Designing a minibinder for a Catenovulum MOSC domain-containing protein

The starting design is a 94-residue minibinder that lays its third and fourth helices, the loop between them and its tail against a MOSC domain-containing protein from an unclassified Catenovulum.

Target, possibly one domain of the protein: MIKAIFIAQQHKQVLSSVRTATCSAGLGIWGDRNFGKTKWPGQNITLIEAEAIEQFNQDYQQNIGWHSTRRNLVTMGISLNHLVGKRFKVGEVELLGVELCEPCQLLAKLLANETVSRAQVMSGFEFSGGLRAQILTDGNIKVGDRFQSLCLE

Starting binder: MSEEEKKLEKIAEEIVEYALKTEDEEEFKKFAKEELEKIEDSPEQYRKLRQLIARILGKRVPDWRKNAKLRRNLKGLLQALSEKEYFERQEDQI

This is the structural model for those sequences.
């Protein structure tokens, strides 16, 4: 289920929480800083499990918000890792799971502080950094939308 | 799926299965090292293995994030794989 949607018009800008993401196939979310970035599949929309963020907070005694990883879509009750290489629907929008969002030095720099190191951030988001996806059909994704796998075999 | 991808998927499945069963971290490290020796020594192969392990965890191991033994066993392997991979920059997503 989609629990939150975050966008920003410019890189490093404070993210805005929105109720609806307007998606264009191959291009991303309208109004998001990554819209139109098409050099690689999965460059323009990202997802993360809220469970990954909550586990990180528990493991490292942190209190980061769902927006803190700066992924676009926050999910609950779905394994995003299972969707790598698979087609799925969120509401009426069809997507392809392209690859994991691996933890990187930029994410580590963003989240590290006096009580959690960059190395700990990297380790804490192993297999939990989220999913890069490709939008296959135009449409809207809304807070509360459910997931449907199109290729379960 | 290519024959190469099927072999890599089997290796990933064996690694996850052993990580679930093994109580001894050093025994897991020895097993994982032996399995990695079966793989062509290339960053692309290690990246693919990492992706397959994540997919298997997401599909077959509910609540894997709460399994401290599993996460401890896999941590050393994942660090070693990360050292052998080249990561895409995430600056475009920030």
């Amino acid at each position: 289920m989609i629990k939150a949607i975050f966008i920003a018009q410019q890189h490093k800008q404070v993210l805005s929480s929105v109720r609806t993401a307007t998606c264009s196939a191959g291009l991303g979310i309208w109004g998001d800083r990554n819209f139109g970035k098409t050099k690689w599949p999965g460059q323009n929309i990202t997802l993360i499990e809220a469970e990954a963020i909550e586990q990180f907070n528990q493991d490292y005694q942190q209190n980061i918000g769902w927006h803190s990883t700066r992924r676009n879509l926050v999910t609950m009750g779905i394994s995003l890792n299972h969707l790598v290489g698979k087609r799925f629907k969120v509401g009426e929008v069809e997507l392809l799971g392209v690859e994991l969002c691996e933890p990187c030095q930029l994410l580590a720099k963003l989240l590290a502080n006096e009580t959690v190191s960059r190395a700990q951030v990297m380790s804490g988001f192993e297999f939990s950094g989220g999913l890069r996806a490709q939008i296959l059909t135009d449409g809207n994704i809304k807070v509360g939308d459910r997931f449907q796998s199109l290729c379960l075999e | 799926m290519s024959e190469e991808e099927k072999k890599l998927e089997k290796i990933a499945e064996e690694i996850v299965e052993y990580a679930l069963k093994t109580e001894d971290e050093e025994e897991f490290k020895k097993f994982a090292k032996e399995e990695l020796e079966k793989i062509e020594d290339s960053p692309e192969q290690y990246r693919k293995l990492r992706q397959l392990i994540a997919r298997i965890l997401g599909k077959r191991v509910p609540d894997w994030r709460k399994n401290a033994k599993l996460r401890r066993n896999l941590k050393g392997l994942l660090q070693a794989l990360s050292e052998k991979e080249y990561f895409e920059r995430q600056e475009d997503q920030i």

The binder's Ile53, Ala54, Leu57, Trp64 and Leu78 gather around target Phe127, while several binder arginines pair with acidic target residues. At the tail's tip, binder Ile94 rests against target Arg70, Leu106 and Leu110.

All structures and binding outcomes here are computed, and none has been measured. Each variant is compared with the parent sequence, the best design so far.

1. Problem: Binder Ile53 in helix 3 touches target Phe127, and binder Arg71 in helix 4 forms a salt bridge with target Asp59. Leucine in place of Ile53 and alanine in place of Arg71: keep or toss, binding-wise? Solution: Toss; predicted binding worsens greatly, and no reliable pose emerges. Losing the salt bridge is a plausible cause, though the reshaped side chain at 53 may also matter.

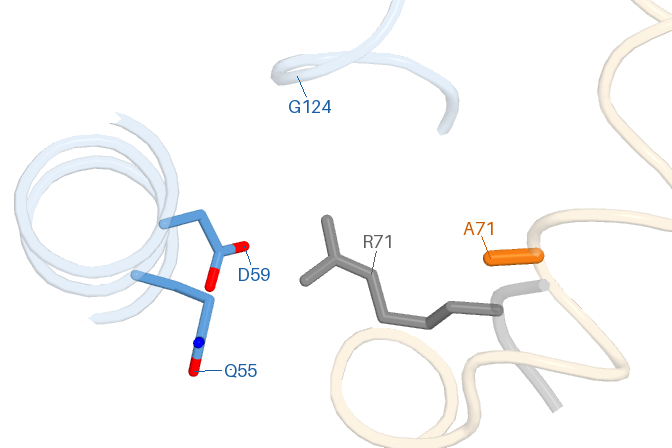
Alanine in place of binder Arg71, with the old side chain gray, the new one orange, and target Gln55, Asp59 and Gly124 blue. These views use one predicted model apiece and draw its polar contacts as dashes; the text follows the consensus of the predictions, so the two can differ.

2. Problem: In helix 4, binder Lys75 only grazes target Ser123, while binder Leu78 meets target Glu126 and Phe127. Do asparagine in place of Lys75 and valine in place of Leu78 make this binder stickier? Solution: Yes, it is predicted to be much stickier, and becomes the parent sequence. Asn75 nestles against target Ser123 and hydrogen-bonds to it, Val78 retains the Glu126 contact, and binder Arg71 gains a hydrogen bond to the backbone of target Gly124. Shorter side chains may seat the helix better, but neither mutation can be credited alone.

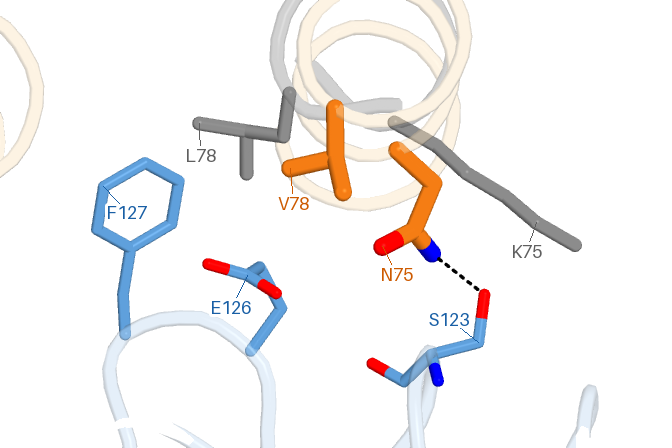
Valine in place of Leu78 and asparagine in place of Lys75, with target Ser123, Glu126 and Phe127.

3. Problem: Binder Gln51 in helix 3 lies against target Val84, Glu99 and Leu100. Characterise the binding outcome of asparagine in place of Gln51. Solution: Improved binding is predicted, and the mutation is carried forward. Asn51 still touches target Val84 and Glu99, and hydrogen-bonds to the Leu100 backbone. The backbone of binder Gly58 also bonds to target Ser79. An amide one carbon shorter probably fits this spacing better.

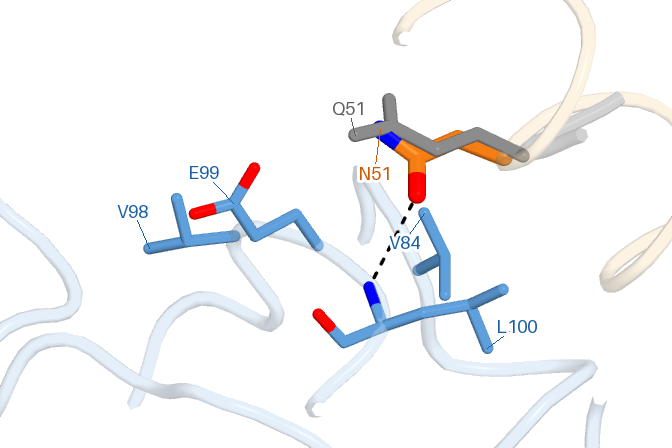
Asparagine in place of Gln51, with target Val84, Glu99 and Leu100.

4. Problem: Gln93 in the binder's tail hydrogen-bonds to target Arg132 and, through its backbone, to target Arg33. Is it true, as my colleague thinks, that methionine in place of Gln93 weakens binding? Solution: Yes, the prediction agrees, so the parent sequence stays. Met93 keeps the backbone bond and touches target Asn34, Gln43 and Thr46, which apparently does not repay the lost polar bond to Arg132.

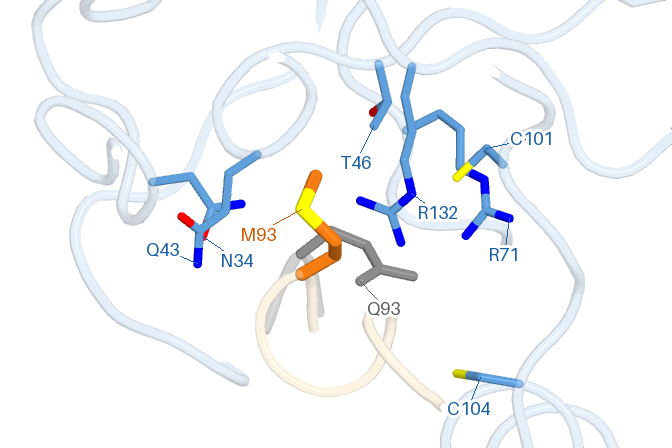
Methionine in place of Gln93, with target Asn34, Gln43, Thr46 and Arg132.

5. Problem: In helix 3, binder Asn51 bonds to the backbone of target Leu100, and binder Gly58 to target Ser79. Glu88 in the binder's tail has no lasting partner. Isoleucine in place of Asn51, asparagine in place of Gly58 and tryptophan in place of Glu88: keep or toss? Solution: Toss; modelled binding is far worse, with no dependable placement on the target. Isoleucine's side chain cannot hydrogen-bond, and position 58 may have little room, but the causes cannot be separated.

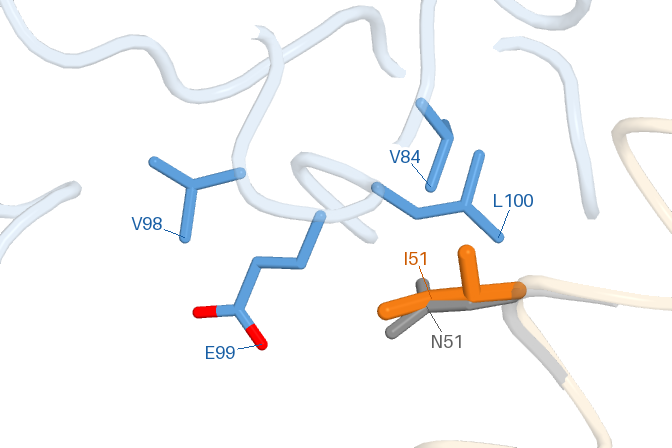
Isoleucine in place of Asn51, overlaid on the parent's pose, with target Val84, Glu99 and Leu100.

6. Problem: Binder Arg55 in helix 3 leans on target Val84. Does proline in place of Arg55 make the binder stickier? Solution: No, it is predicted to be far less sticky and is dropped. Pro55 merely brushes target Asn81 and His82, while binder Gly58 and Lys59 lose hold of target Ser79 and His82. Proline lacks the backbone hydrogen a helix needs, so it probably distorts this stretch.

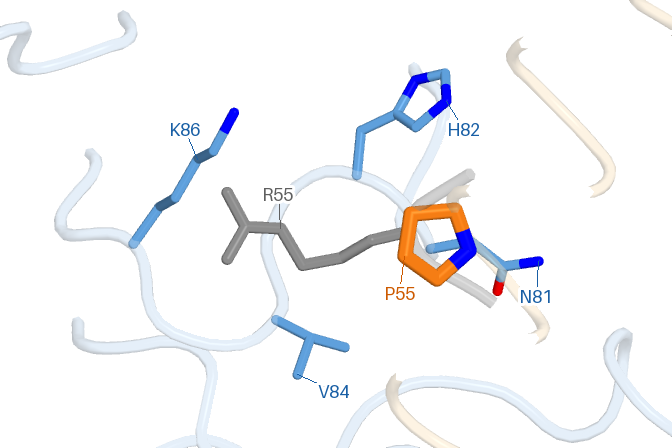
Proline in place of Arg55, with target Asn81, His82 and Val84.

7. Problem: Binder Lys59 in helix 3 touches target His82, and Asp92 in the binder's tail hydrogen-bonds to target Gln43 and, by its backbone, His11. Characterise the binding outcome of glutamine in place of Lys59 and leucine in place of Asp92. Solution: Impaired binding is predicted, so neither is kept. Gln59 preserves the His82 contact, but Leu92 hardly reaches target His11 and Lys37. A greasy side chain may suit this polar patch poorly, although it is not tested alone.

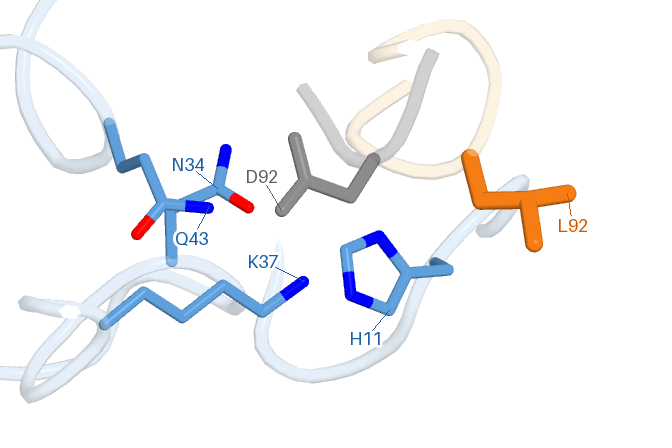
Leucine in place of Asp92, with target His11, Lys37 and Gln43.

8. Problem: Binder Arg55 rests on target Val84. My colleague thinks the variant with lysine in place of Arg55 binds more poorly than the parent sequence. What is your opinion? Solution: The computed result backs your colleague by a wide margin, and arginine stays. Lys55 keeps the charge, touches Val84 and hydrogen-bonds to its backbone, while binder Asn75 sits less snugly on target Ser123. These contacts do not explain so large a loss.

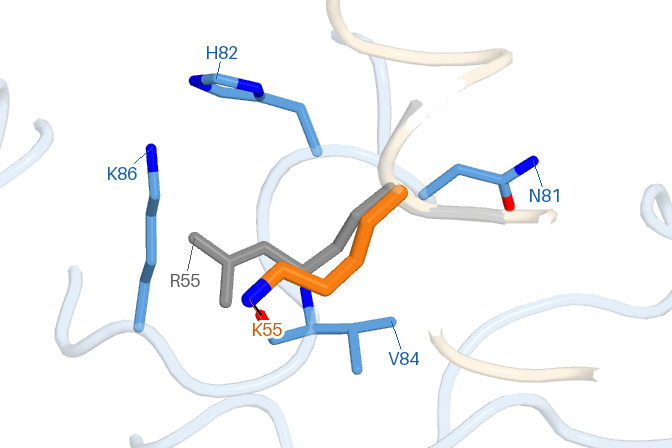
Lysine in place of Arg55, with target His82, Val84 and Lys86.

9. Problem: Binder Val78 in helix 4 touches target Glu126, while binder Glu88 makes no consistent contact. Tyrosine in place of Val78 and alanine in place of Glu88: keep or toss? Solution: Toss; predicted binding worsens sharply. Tyr78 still meets Glu126 and the tail picks up contacts, but binder Asn75 loses its close fit against target Ser123. The bulky ring may unsettle helix 4, though removing the tail's charge at 88 could contribute.

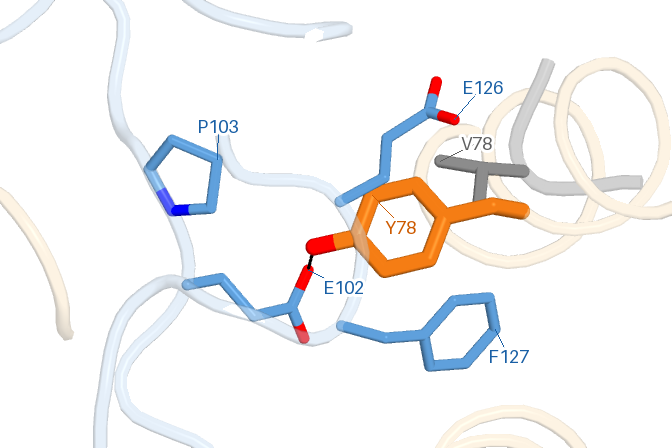
Tyrosine in place of Val78, with target Glu102, Glu126 and Phe127.

10. Problem: Binder Arg47 in helix 3 pairs with target Glu99. Binder Arg65, in the loop, pairs with target Glu49 and contacts Ala52, Gln55 and Ser128, and binder Val78 touches target Glu126. Do tyrosine in place of Arg47, phenylalanine in place of Arg65 and isoleucine in place of Val78 make the binder stickier? Solution: No, it is modelled as far less sticky and is discarded. Tyr47 hydrogen-bonds to Glu99, Phe65 lies against target Glu51, Ala52, Gln55 and Ser128, and Ile78 adds contact with target Phe127. Both salt bridges vanish; losing the one to Glu99, or adding bulk at 78, may be the costly part.

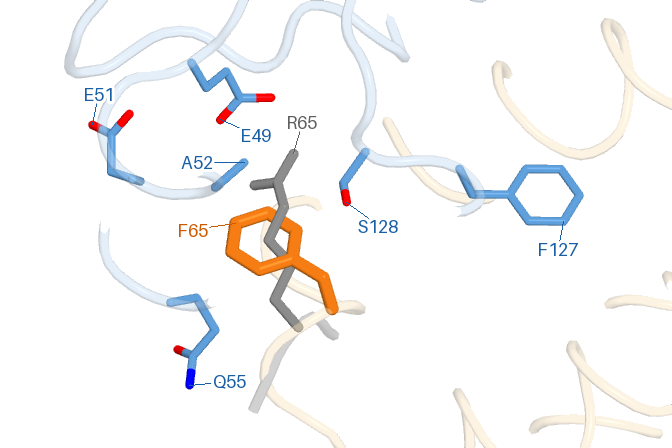
Phenylalanine in place of Arg65, with target Glu49, Glu51, Ala52, Gln55 and Ser128.

11. Problem: Binder Arg47 and Arg71 form salt bridges with target Glu99 and Asp59 respectively, and Arg71 also bonds to the backbone of target Gly124. Characterise the binding outcome of glutamine in place of Arg47 and glutamate in place of Arg71. Solution: Severely impaired binding is predicted, without a trustworthy pose, so both arginines stay. The likely reason is electrostatic: both charge pairs are removed, and Glu71 would repel target Asp59.

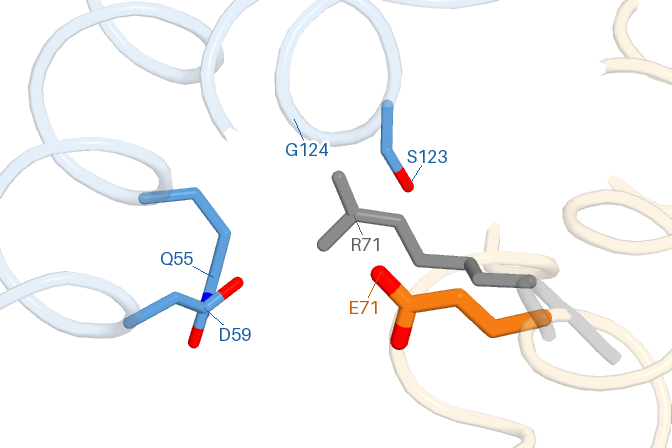
Glutamate in place of binder Arg71, with target Asp59, Ser123 and Gly124.

12. Problem: In helix 3, binder Arg50 touches target Glu102, and binder Ala54 sits against target Asn81 and Leu100. Is my colleague correct that lysine in place of Arg50 and leucine in place of Ala54 weaken binding? Solution: Yes, predicted binding is much poorer, and the variant is set aside. It finds no convincing position on the target. Leucine may overfill alanine's space, though the lysine's share is unknown.

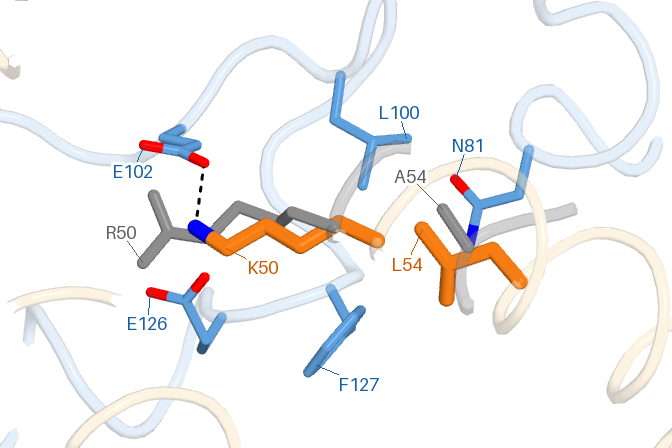
Leucine in place of Ala54 and lysine in place of Arg50, with target Asn81, Leu100 and Glu102.

13. Problem: Binder Lys59 touches target His82, binder Arg65 pairs with target Glu49, and binder Asp92 bonds to target His11 and Gln43. Methionine in place of Lys59, glutamine in place of Arg65 and glutamate in place of Asp92: keep or toss? Solution: Toss; computed binding falls steeply. Met59 retains the His82 contact, Gln65 only skims the target, and Glu92 trades the old bonds for a backbone bond to target Lys37. A looser grip by the loop or tail may be responsible.

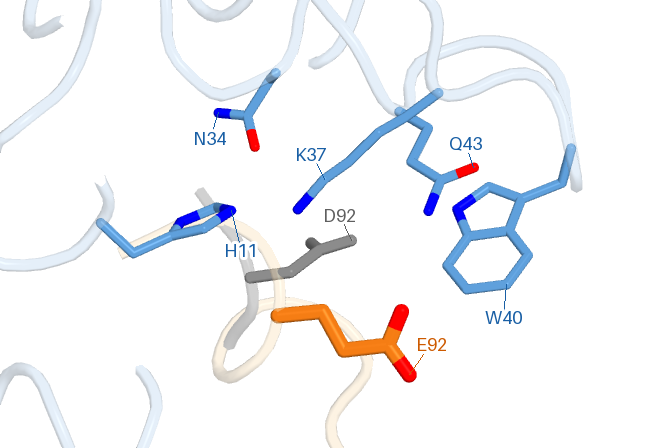
Glutamate in place of Asp92, with target His11, Lys37 and Gln43.

14. Problem: Binder Arg50 and Lys59 touch target Glu102 and His82 respectively, and binder Arg65 pairs with target Glu49. Do glutamine in place of Arg50, serine in place of Lys59 and phenylalanine in place of Arg65 make the binder stickier? Solution: Yes, it is predicted to be stickier, and becomes the parent sequence. Gln50 settles against target Phe127, Ser59 hydrogen-bonds to His82, and Phe65 covers target Glu51 and Gln55. Binder Asn75 also bonds to the backbone of target Ser123. Together these gains seem to outweigh the lost salt bridge. Phe65 also appears in variant 10, which suggests that its companion mutations drive the loss there.

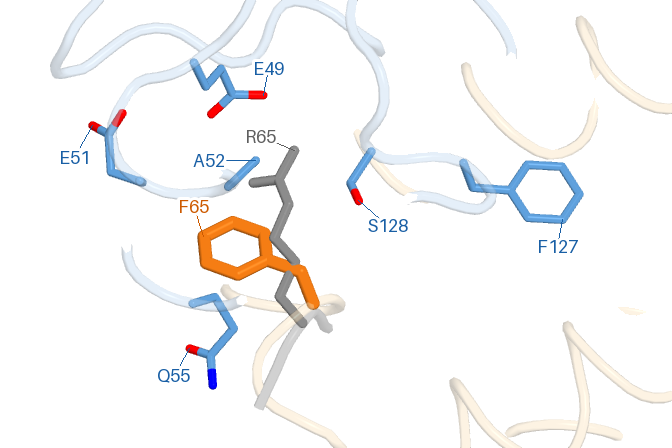
Phenylalanine in place of Arg65, with target Glu49, Glu51 and Gln55.

15. Problem: Binder Arg55 touches target Val84 and bonds to its backbone. In helix 4, binder Arg71 holds target Asp59 and Gly124, and binder Leu74 meets target Phe127. Characterise the binding outcome of histidine in place of Arg55, asparagine in place of Arg71 and tryptophan in place of Leu74. Solution: Greatly impaired binding is predicted, with no credible pose, and none is kept. The shorter replacements probably lack arginine's reach and charge, and tryptophan may crowd Phe127.

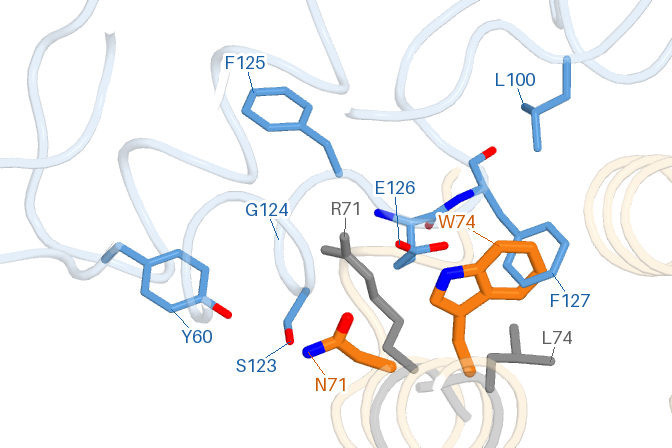
Asparagine in place of Arg71 and tryptophan in place of Leu74, overlaid on the parent's pose, with target Tyr60, Gly124 and Phe127.

16. Problem: Binder Leu74 touches target Phe127. Binder Ile94 tucks against target Arg70, Leu106 and Leu107, its backbone bonding to target Lys12, Arg33 and Arg70. Is it true, as my colleague thinks, that phenylalanine in place of Leu74 and tyrosine in place of Ile94 weaken binding? Solution: Yes, far weaker binding is expected, and the parent sequence stays. Phe74 still meets Phe127, but binder Leu57 loses that contact, and helix 4 loses its bonds to the backbone of target Ser123 and Gly124. Tyr94 stays near its old site but gives up the Arg33 bond. Either ring may be too large for its place.

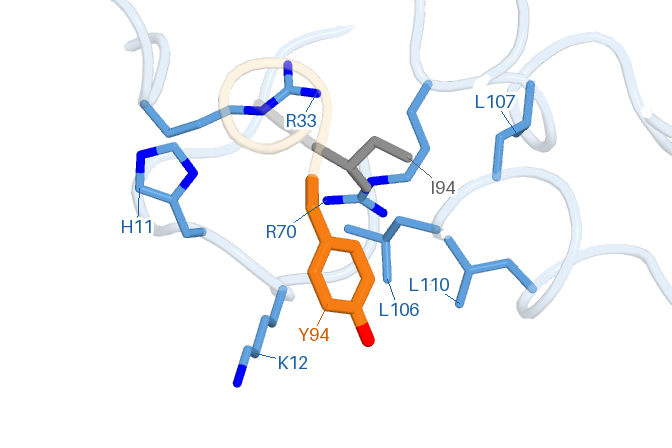
Tyrosine in place of Ile94, with target Lys12, Arg33, Arg70 and Leu106.

The best design overall is variant 14, predicted to bind far better than the start and in a confidently modelled pose. It carries Gln50, Asn51, Ser59, Phe65, Asn75 and Val78.

Final binder: MSEEEKKLEKIAEEIVEYALKTEDEEEFKKFAKEELEKIEDSPEQYRKLQNLIARILGSRVPDWFKNAKLRRNLNGLVQALSEKEYFERQEDQI

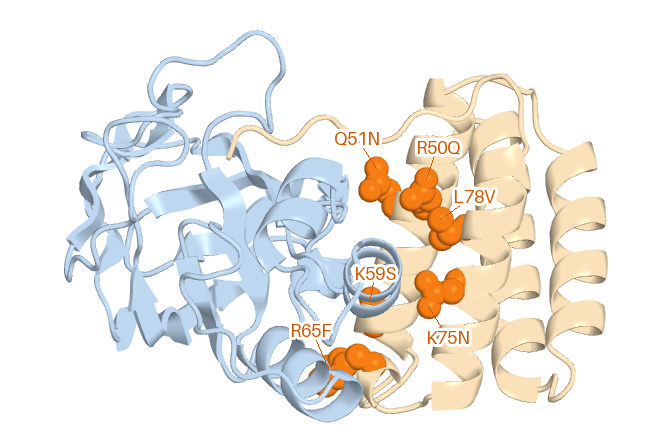
The final complex, with the target pale blue, the binder pale orange and side chains that differ from the start as orange spheres.

The predictions favor a hydrophobic cradle for target Phe127, built from binder Ile53, Leu57, Trp64, Leu74 and Val78, with Gln50 alongside. Around it they favor short hydrogen-bonding side chains: binder Asn51 for the backbone of target Leu100, Ser59 for target His82 and Asn75 for target Ser123. Of these, only Asn51 is tested alone.

They also favor keeping binder Arg47 and Arg71 opposite target Glu99 and Asp59, and Arg55 against target Val84, where even lysine is a poor substitute. Binder position 65 can exchange its salt bridge for aromatic contact. The tail does best with polar Asp92 and Gln93, and with Ile94 against target Leu106 and Leu107.

The predictions disfavor proline at binder position 55 and greasy side chains at 92 or 93. They also count against extra bulk at 54, 58, 74, 78 or 94, although that advice rests on variants carrying several mutations at once.